# Mutating a minibinder against methenyltetrahydrofolate cyclohydrolase

The target is methenyltetrahydrofolate cyclohydrolase from Clostridiaceae.

Target sequence: MKNMEIGSFIKELSSNSPAPGGGAASALSGALAVALTSMVYNLTVGKKVYNELDEDKKNKLLINLEECNNLNEKMLLVMNRDKEVFLELMNSYKLSKETDEDKKIRKEVIEKCTKEAMNVPLQLAKVSMKFYENIKFAAKYGNKNLISDAAVACIMLGACIESSIINTEVNLAFIEDKELKGDIRKVLDDLKFMNNKFKTEILEYTNSTINKE

Starting binder sequence: GLGLDIDEDIVEIRKEILEAFEEGDPSVSIVFPESSNSLYFLNLYYDPEEEDFRVELVKIEYNGDEESYSRNVEEEYEGISREEALEKVEEILR

Modelled complex:
């Protein structure tokens, strides 16, 4: 999917094709958030605002910029993994039910595929959550002409996380292991809380900066 | 290599990498400061479609005198196995 034209991706997403789907869209929203953040840094390095930063902030900015590059690559890999686990899950329901042994094998494969289909969006939400700190740094120390791009990055990261939580919950509904289900529910509640906190904090900062209050 | 001579540091980095991939994280990135204006990144990526790994060593530099930024991929290994990727990581770290 990383080499696909945007128009082709949207066309496939809009079609009756089983993939790409909502999980790929979530990862794309995350990738856009990261790309916008990277753009803020690329239009900051070598400018007056960058040269006036102390050495700790200059180093952190360079670290954060490379983290954007790495996370962009990760988002593209997640898009491919989401497609793979979705198709594997769909195929698992097509396994034979003719014998008792077939039914047993089928149940085990469906359970495995369901956990994998759940883990992809869960991991995407967890990894994406860590990126709010990067966006906050970009908004605070980056080129202020691009403050709106930092705000849009925050919104798109929130969309990635919130949709990934939903995609995790969809698969969690089919998990029978009560202990695992309870553990994952607790993680999701924490992710929801932290997402609202970080997103609101950053958007309040960017709004205040835009309006100069 | 990056000149890590202490086996304990290499072992801990290897453990961090393995833990991330076991949790389903498709990539790991580790930063190594060289100076106030120079950093190395060791980046590992797992491609689920090809079922193989990519390892890269990236040098990032900012030259204050020239007001210039550069990003150089100094080493890159594509389409390699998990064991090969970990061997390359250890070779790079030493």
């Amino acid at each position: 999917m990383k080499n696909m034209e945007i128009g082709s991706f949207i066309k496939e997403l809009s079609s009756n094709s089983p993939a790409p789907g909502g999980g790929a869209a979530s990862a794309l929203s995350g990738a856009l958030a990261v790309a916008l953040t990277s753009m803020v840094y690329n239009l900051t390095v070598g400018k007056k605002v960058y040269n006036e930063l102390d050495e700790d902030k200059k180093n952190k900015l360079l670290i954060n910029l490379e983290e954007c590059n790495n996370l962009n690559e990760k988002m593209l890999l997640v898009m491919n993994r989401d497609k793979e686990v979705f198709l594997e899950l769909m195929n698992s329901y097509k396994l034979s039910k003719e014998t008792d042994e077939d039914k047993k094998i089928r149940k085990e494969v469906i359970e495995k595929c369901t956990k994998e289909a759940m883990n992809v969006p869960l991991q995407l939400a967890k990894v994406s959550m860590k990126f709010y700190e990067n966006i906050k740094f970009a908004a605070k120390y980056g080129n202020k002409n691009l403050i709106s791009d930092a705000a849009v990055a925050c919104i798109m990261l929130g969309a990635c996380i919130e949709s990934s939580i939903i995609n995790t919950e969809v698969n969690l509904a089919f998990i029978e292991d009560k202990e695992l289900k309870g553990d994952i529910r607790k993680v999701l509640d924490d992710l929801k809380f932290m997402n609202n906190k970080f997103k609101t904090e950053i958007l309040e900062y960017t709004n205040s900066t835009i309006n100069k209050e | 290599g990056l000149g890590l001579d202490i086996d304990e540091d290499i072992v801990e980095i290897r453990k961090e990498i393995l833990e991330a991939f076991e949790e389903g994280d498709p990539s790991v990135s580790i930063v190594f400061p060289e100076s106030s204006n120079s950093l190395y990144f060791l980046n590992l990526y797992y491609d689920p479609e090809e079922e193989d790994f990519r390892v890269e060593l990236v040098k990032i530099e900012y030259n204050g005198d020239e007001e210039s930024y550069s990003r150089n991929v100094e080493e890159e290994y594509e389409g390699i196995s998990r064991e090969e990727a970990l061997e390359k990581v250890e070779e790079i770290l030493r």

All structures and binding changes described here are computed predictions, not measurements.

1. When p.Leu39Lys, p.Tyr62Glu and p.Tyr69Gln are applied to the starting binder, contact with the target is expected to weaken. The original side chains all rest against target Leu62, and the tyrosines also cover target Val45. The variant cannot be placed reliably, plausibly because charged and polar groups suit this hydrophobic patch poorly. The starting design remains the incumbent, the best so far.

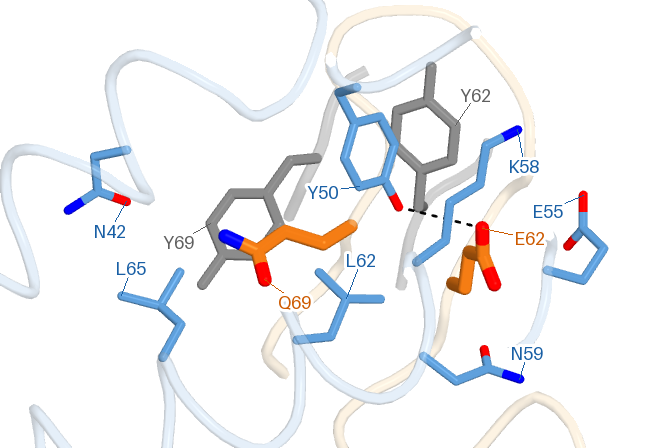
Binder mutations p.Tyr62Glu and p.Tyr69Gln, with old side chains gray, new ones orange, and target residues including Tyr50, Leu62 and Leu65 blue. Dashes in these pictures mark polar contacts in a single prediction; some don't hold up in repeat predictions, and the text doesn't count them.

2. The variant with p.Pro26Ala, p.Phe41Ala and p.Arg54Asp is predicted to be affinity-reducing and is dropped. In the incumbent, Pro26 lies against target Lys74, Leu77 and Val78, Phe41 covers target Ile63 and Glu66, and Arg54 forms a salt bridge with target Glu73. No dependable arrangement emerges afterward. Less packing surface from the alanines, or an acid facing another acid, could be responsible.

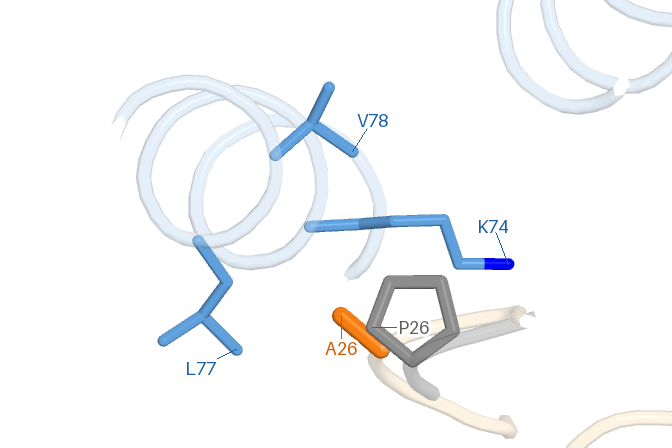
Binder mutation p.Pro26Ala beside target Lys74, Leu77 and Val78.

3. In the computed comparison, p.Asn43Lys with p.Tyr45Arg weakens binding. Binder Asn43 and Tyr45 originally hydrogen-bond to target Asn70; the asparagine also bonds to target Glu66, while the tyrosine leans on target Glu73 and Leu77. The variant's position is uncertain. Positive charges look attractive near these glutamates, but long, flexible side chains may not reproduce the original fit. Neither mutation is kept.

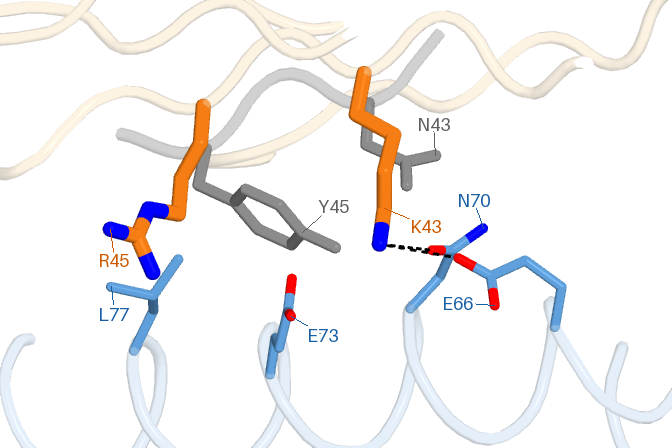
Binder mutations p.Asn43Lys and p.Tyr45Arg with target Glu66, Asn70, Glu73 and Leu77.

4. What happens to predicted binding with p.Tyr45Arg and p.Tyr46Phe is that it goes down, so the incumbent stands. Again the new contacts cannot be trusted. Binder Tyr46 only grazes target Leu77 to begin with, making the loss of the well-engaged Tyr45 the likelier cause, although that mutation is not tested alone.

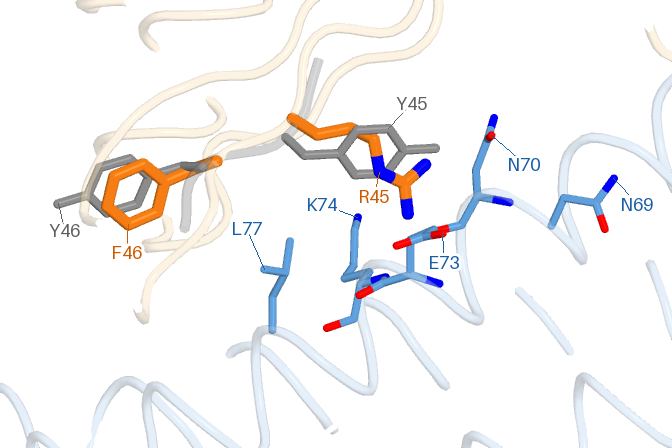
Binder mutations p.Tyr45Arg and p.Tyr46Phe, overlaid on the earlier design's pose, with target Asn70, Glu73 and Leu77.

5. With the incumbent as the baseline, p.Asn37Lys and p.Glu51Asp leave modelled affinity about the same. Binder Asn37 skims target Glu55, and binder Glu51 sits near the similarly charged target Glu84. Neither replacement makes lasting contact, so the lysine finds no steady salt bridge despite the nearby acid. The incumbent is retained.

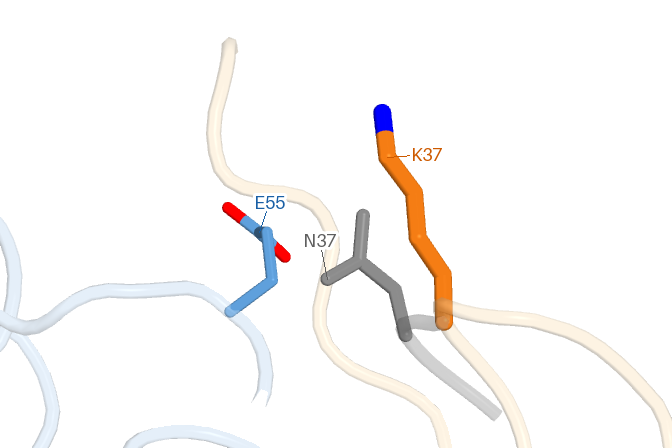
Binder mutation p.Asn37Lys near target Glu55.

6. Here's the takeaway for p.Glu23Leu and p.Leu39Arg: predicted binding deteriorates. Binder Glu23 makes a backbone hydrogen bond with target Asn119, and binder Leu39 nestles against target Leu62 and Ile63. The variant has no well-defined placement and is set aside. As in the first variant, a charge at binder position 39 may be unwelcome among hydrophobic neighbors.

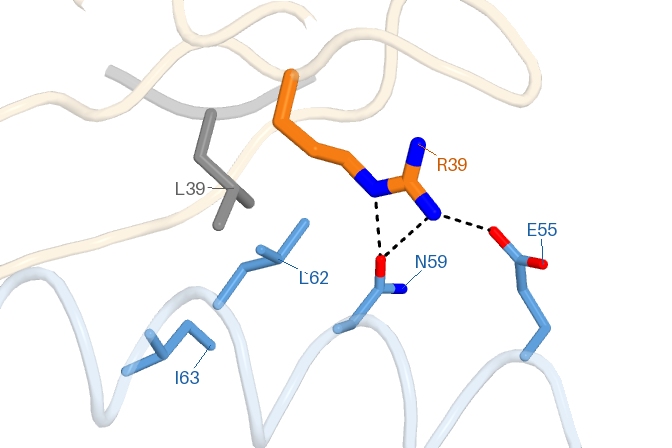
Binder mutation p.Leu39Arg with target Glu55, Asn59, Leu62 and Ile63.

7. When p.Glu51His and p.Ile60Val are applied, binding is expected to strengthen greatly. Binder His51 only brushes target Glu84, but it removes a pairing of negative charges. Binder Val60, one carbon smaller than isoleucine, keeps contact with target Leu62 and here loses it with target Glu66. Relieved repulsion may help, yet Asp51 also left that pairing in the fifth variant without a gain, so the fit of the valine may matter too. This variant becomes the incumbent.

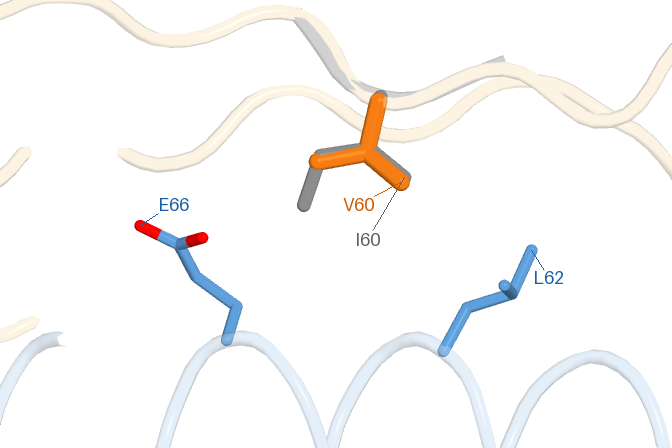
Binder mutation p.Ile60Val beside target Leu62 and Glu66.

8. The variant with p.Ser29Leu, p.Leu39Val and p.Tyr69Val is predicted to be strongly affinity-enhancing. Where binder Ser29 met only target Asn70, Leu29 also spans target Glu66 and Glu67. Binder Val39 shifts from target Leu62 to Ile63, and binder Val69 holds target Val45 and Leu62 while releasing Leu65. Elsewhere, binder Val28 and Ser35 gain backbone hydrogen bonds with target Asn70 and Asn59, respectively, and binder Ser36 meets target Glu55, though binder Tyr45 loses its bond to target Asn70. Adding bulk in one place and trimming it in others may seat the binder's sheet better against the helix. All three mutations carry forward.

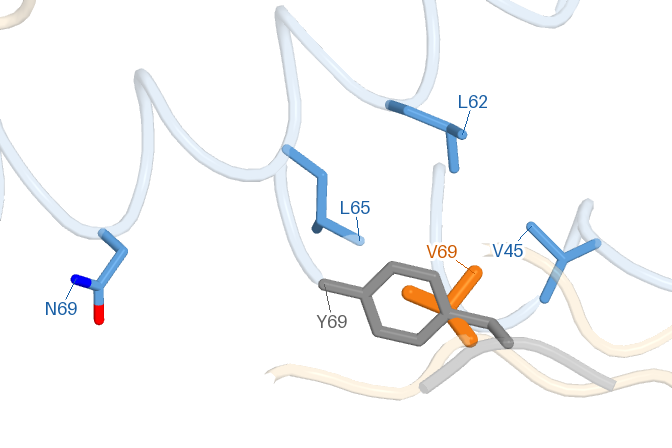
Binder mutation p.Tyr69Val with target Val45, Leu62 and Leu65.

9. In the computed comparison, p.Asp25Ala with p.Tyr45Leu weakens binding sharply. Binder Asp25's salt bridge with target Lys74 gives way to a faint contact with target Gln123. Binder Leu45 reaches target Glu73 but misses Asn70 and Leu77, which the ring covered. Backbone hydrogen bonds at binder Glu23 and Val28 also disappear. Both the charge and the broad aromatic surface may matter, and the incumbent keeps them.

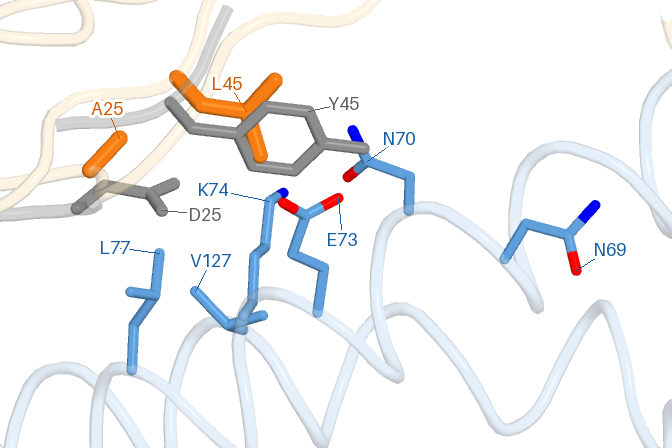
Binder mutations p.Asp25Ala and p.Tyr45Leu with target Asn70, Glu73, Lys74 and Leu77.

10. What happens to modelled binding with p.Asp25Gln and p.Ser38Tyr is that it falls steeply. Binder Gln25 hydrogen-bonds to target Gln123 in place of the salt bridge to target Lys74. Binder Tyr38, like the serine, hardly reaches target Asn59 and Leu62. Binder Glu67 gains contact with target Gly46, but binder Ser36 loses a backbone bond with target Asn59, and binder Glu49 leaves target Asn80. A neutral hydrogen bond seems a poor substitute for the charge pair. The variant is discarded.

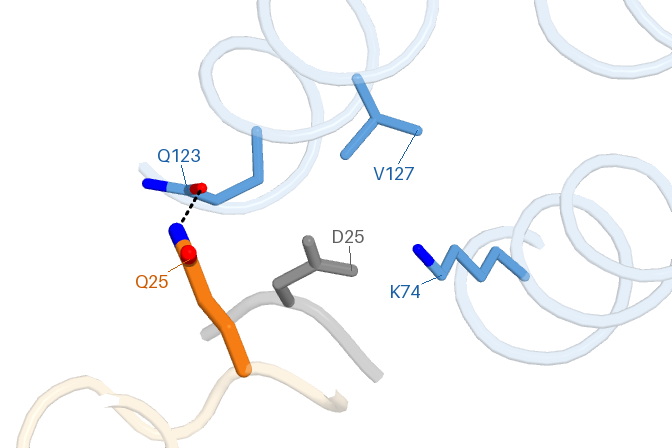
Binder mutation p.Asp25Gln with target Lys74, Gln123 and Val127.

11. Relative to the incumbent, p.Val39Tyr and p.Val58Asn greatly lower predicted affinity. Binder Tyr39 keeps target Ile63, adds Leu62 and hydrogen-bonds to Asn59, while binder position 58 stays at the fringe of target Glu66. Binder Glu67 gains a bond to target Asn51. However, binder Glu23 and Ser35 lose backbone bonds, and binder Ser36 parts from target Glu55. The large ring may win local contacts at the expense of the surrounding fit. Neither mutation is adopted.

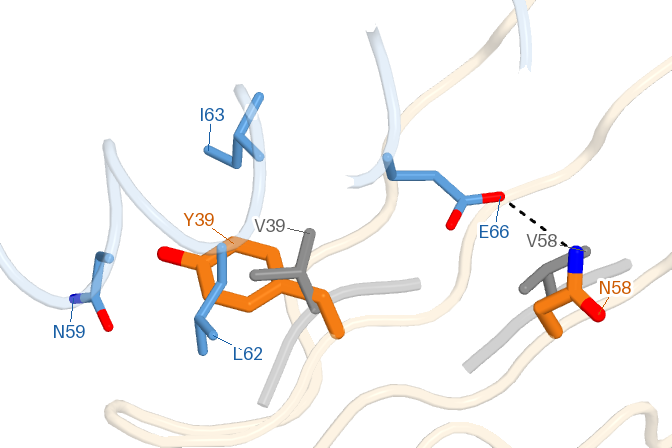
Binder mutations p.Val39Tyr and p.Val58Asn with target Asn59, Leu62, Ile63 and Glu66.

12. The takeaway for p.Glu23Asn and p.Val28Leu is that computed binding deteriorates. In the incumbent, Glu23 has backbone hydrogen bonds with target Asn119 and Gln123, and Val28 with target Asn70. Binder Asn23 has no persistent partner, and Leu28 merely grazes that target Asn70. The new side chains may shift the backbone, though the contacts do not show how. The incumbent stays.

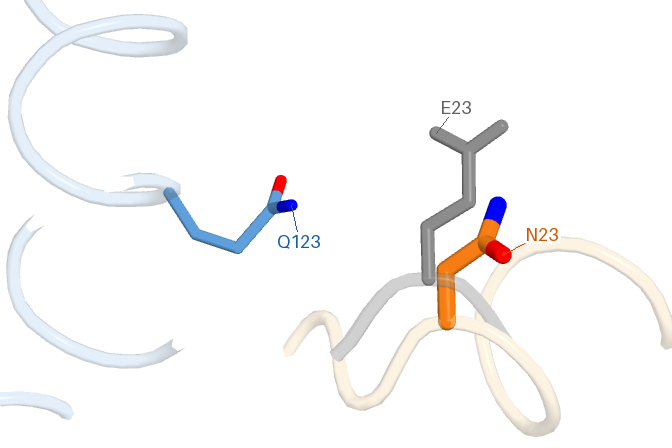
Binder mutation p.Glu23Asn near target Gln123.

13. When p.Tyr46Val and p.Val58Lys are applied, binding is expected to weaken severely. Binder position 46 loses its slight touch on target Leu77, while binder Lys58 turns a marginal contact with target Glu66 into a salt bridge. Binder Tyr45 also gains a hydrogen bond to target Glu73. Against this, binder Ser27 and Val28 lose their bonds to target Asn70, and the serine leaves target Lys74. Disruption along the binder's first strand may outweigh the new charge pair, and the variant is dropped.

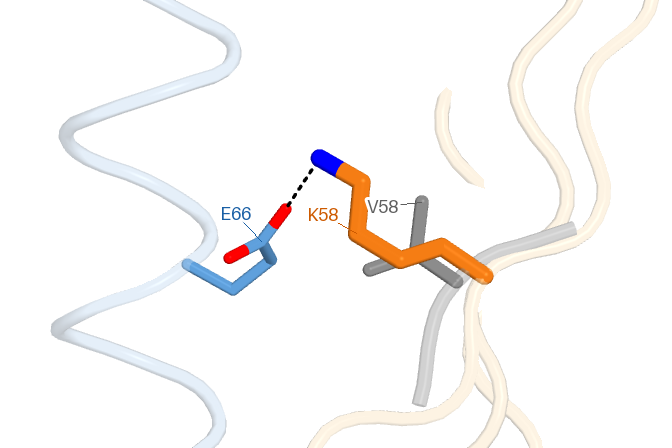
Binder mutation p.Val58Lys beside target Glu66.

14. The variant with p.Val28Ser and p.Val69Phe is predicted to be strongly affinity-reducing. Binder Ser28 preserves the backbone bond with target Asn70, and binder Phe69 adds target Leu65 to Val45 and Leu62. Binder Asp47 now meets target Leu77, while binder Glu23 loses its bond with target Asn119. These contacts do not readily explain so large a drop, although a preference for compactness at binder position 69 would agree with the eighth variant. The incumbent is unchanged.

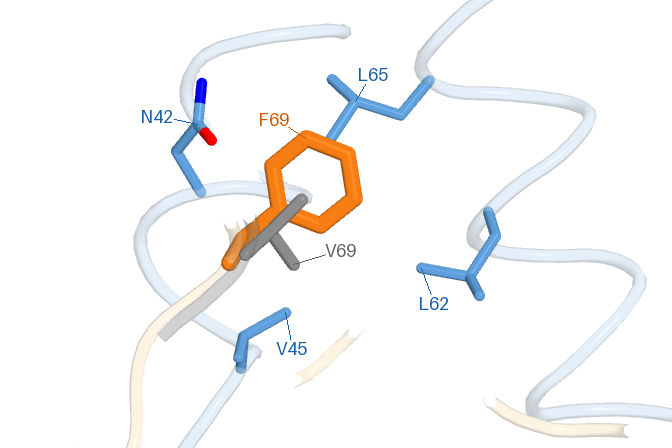
Binder mutation p.Val69Phe with target Asn42, Val45, Leu62 and Leu65.

15. In the computed comparison, p.Pro26Leu with p.Ser27Gly strengthens binding. Binder Leu26 retains the proline's contacts with target Leu77 and Val78, but not Lys74. Binder Ser27 had bonded to target Asn70 and rested on Lys74; Gly27 instead makes a backbone hydrogen bond with that lysine. Binder Tyr45 regains its bond to target Asn70, while binder Val28 and Ser36 lose backbone bonds. A more flexible loop may let the leucine settle against its hydrophobic partners. Both mutations enter the incumbent.

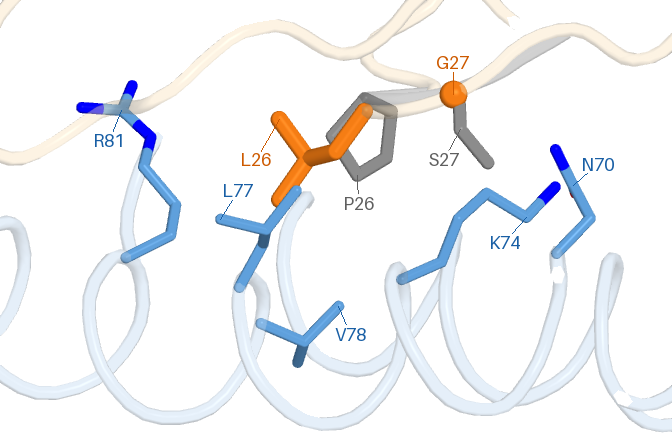
Binder mutations p.Pro26Leu and p.Ser27Gly with target Asn70, Lys74, Leu77 and Val78.

16. What happens to predicted binding with p.Val31Lys, p.Ser36Lys and p.Ser38Ala is that it roughly stays put. Binder Lys31 lies against target Ile63 as the valine did, presumably through its hydrocarbon stem. Binder Lys36 gives up the serine's hydrogen bonds with target Glu55 and Asn59 and only skims the glutamate, while binder position 38 remains marginal. Binder Ser35 loses its backbone bond, but binder Glu34 and Arg71 gain packing with target Asn59 and Asn69, respectively, perhaps compensating. The incumbent is kept.

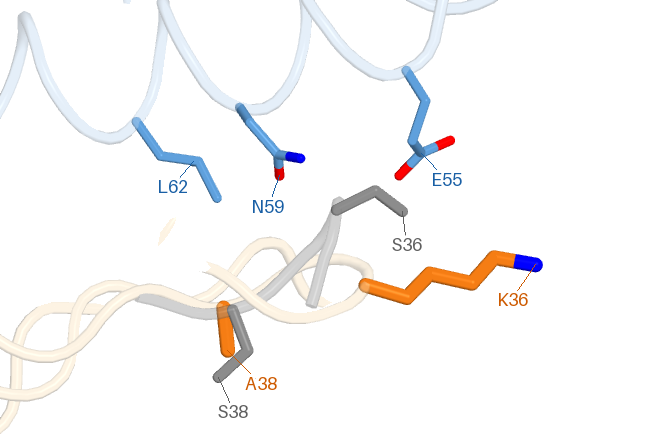
Binder mutations p.Ser36Lys and p.Ser38Ala with target Glu55, Asn59 and Leu62.

The best design overall is the fifteenth variant, predicted to bind far better than the start. It carries p.Pro26Leu, p.Ser27Gly, p.Ser29Leu, p.Leu39Val, p.Glu51His, p.Ile60Val and p.Tyr69Val.

Final binder sequence: GLGLDIDEDIVEIRKEILEAFEEGDLGVLIVFPESSNSVYFLNLYYDPEEHDFRVELVKVEYNGDEESVSRNVEEEYEGISREEALEKVEEILR

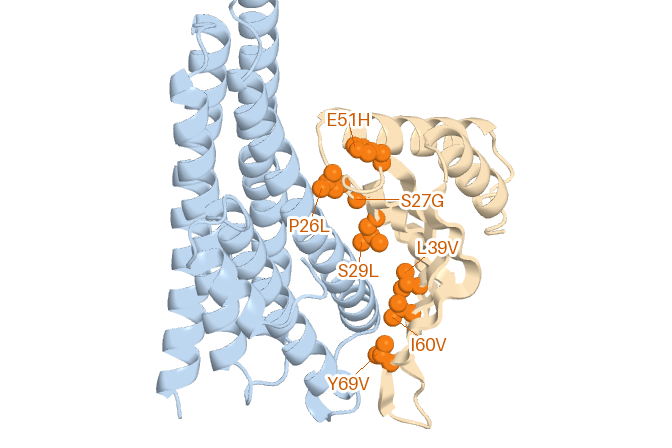
The whole final complex, with the target pale blue, the binder pale orange, and side chains that differ from the start as orange spheres.

The predictions favor compact hydrophobic side chains over target Val45, Leu62, Ile63 and Leu65, supplied by valines at binder positions 39, 60 and 69 alongside Phe41 and Tyr62. Farther along the target helix, they favor binder Leu29, hydrogen-bonding Asn43 and aromatic Tyr45 around target Asn70, then binder Leu26, next to a flexible Gly27, against target Leu77 and Val78. Opposite charges complete the interface: binder Asp25, Arg54 and Arg71 pair with target Lys74, Glu73 and Glu66, respectively.

Because the mutations come in groups, each preference is an inference. On the binder, the predictions argue against charge at position 39, large rings at 39 or 69, replacing Asp25 or Tyr45, and possibly an acid at 51. They favor a good fit along the whole helix over an extra local contact that displaces others.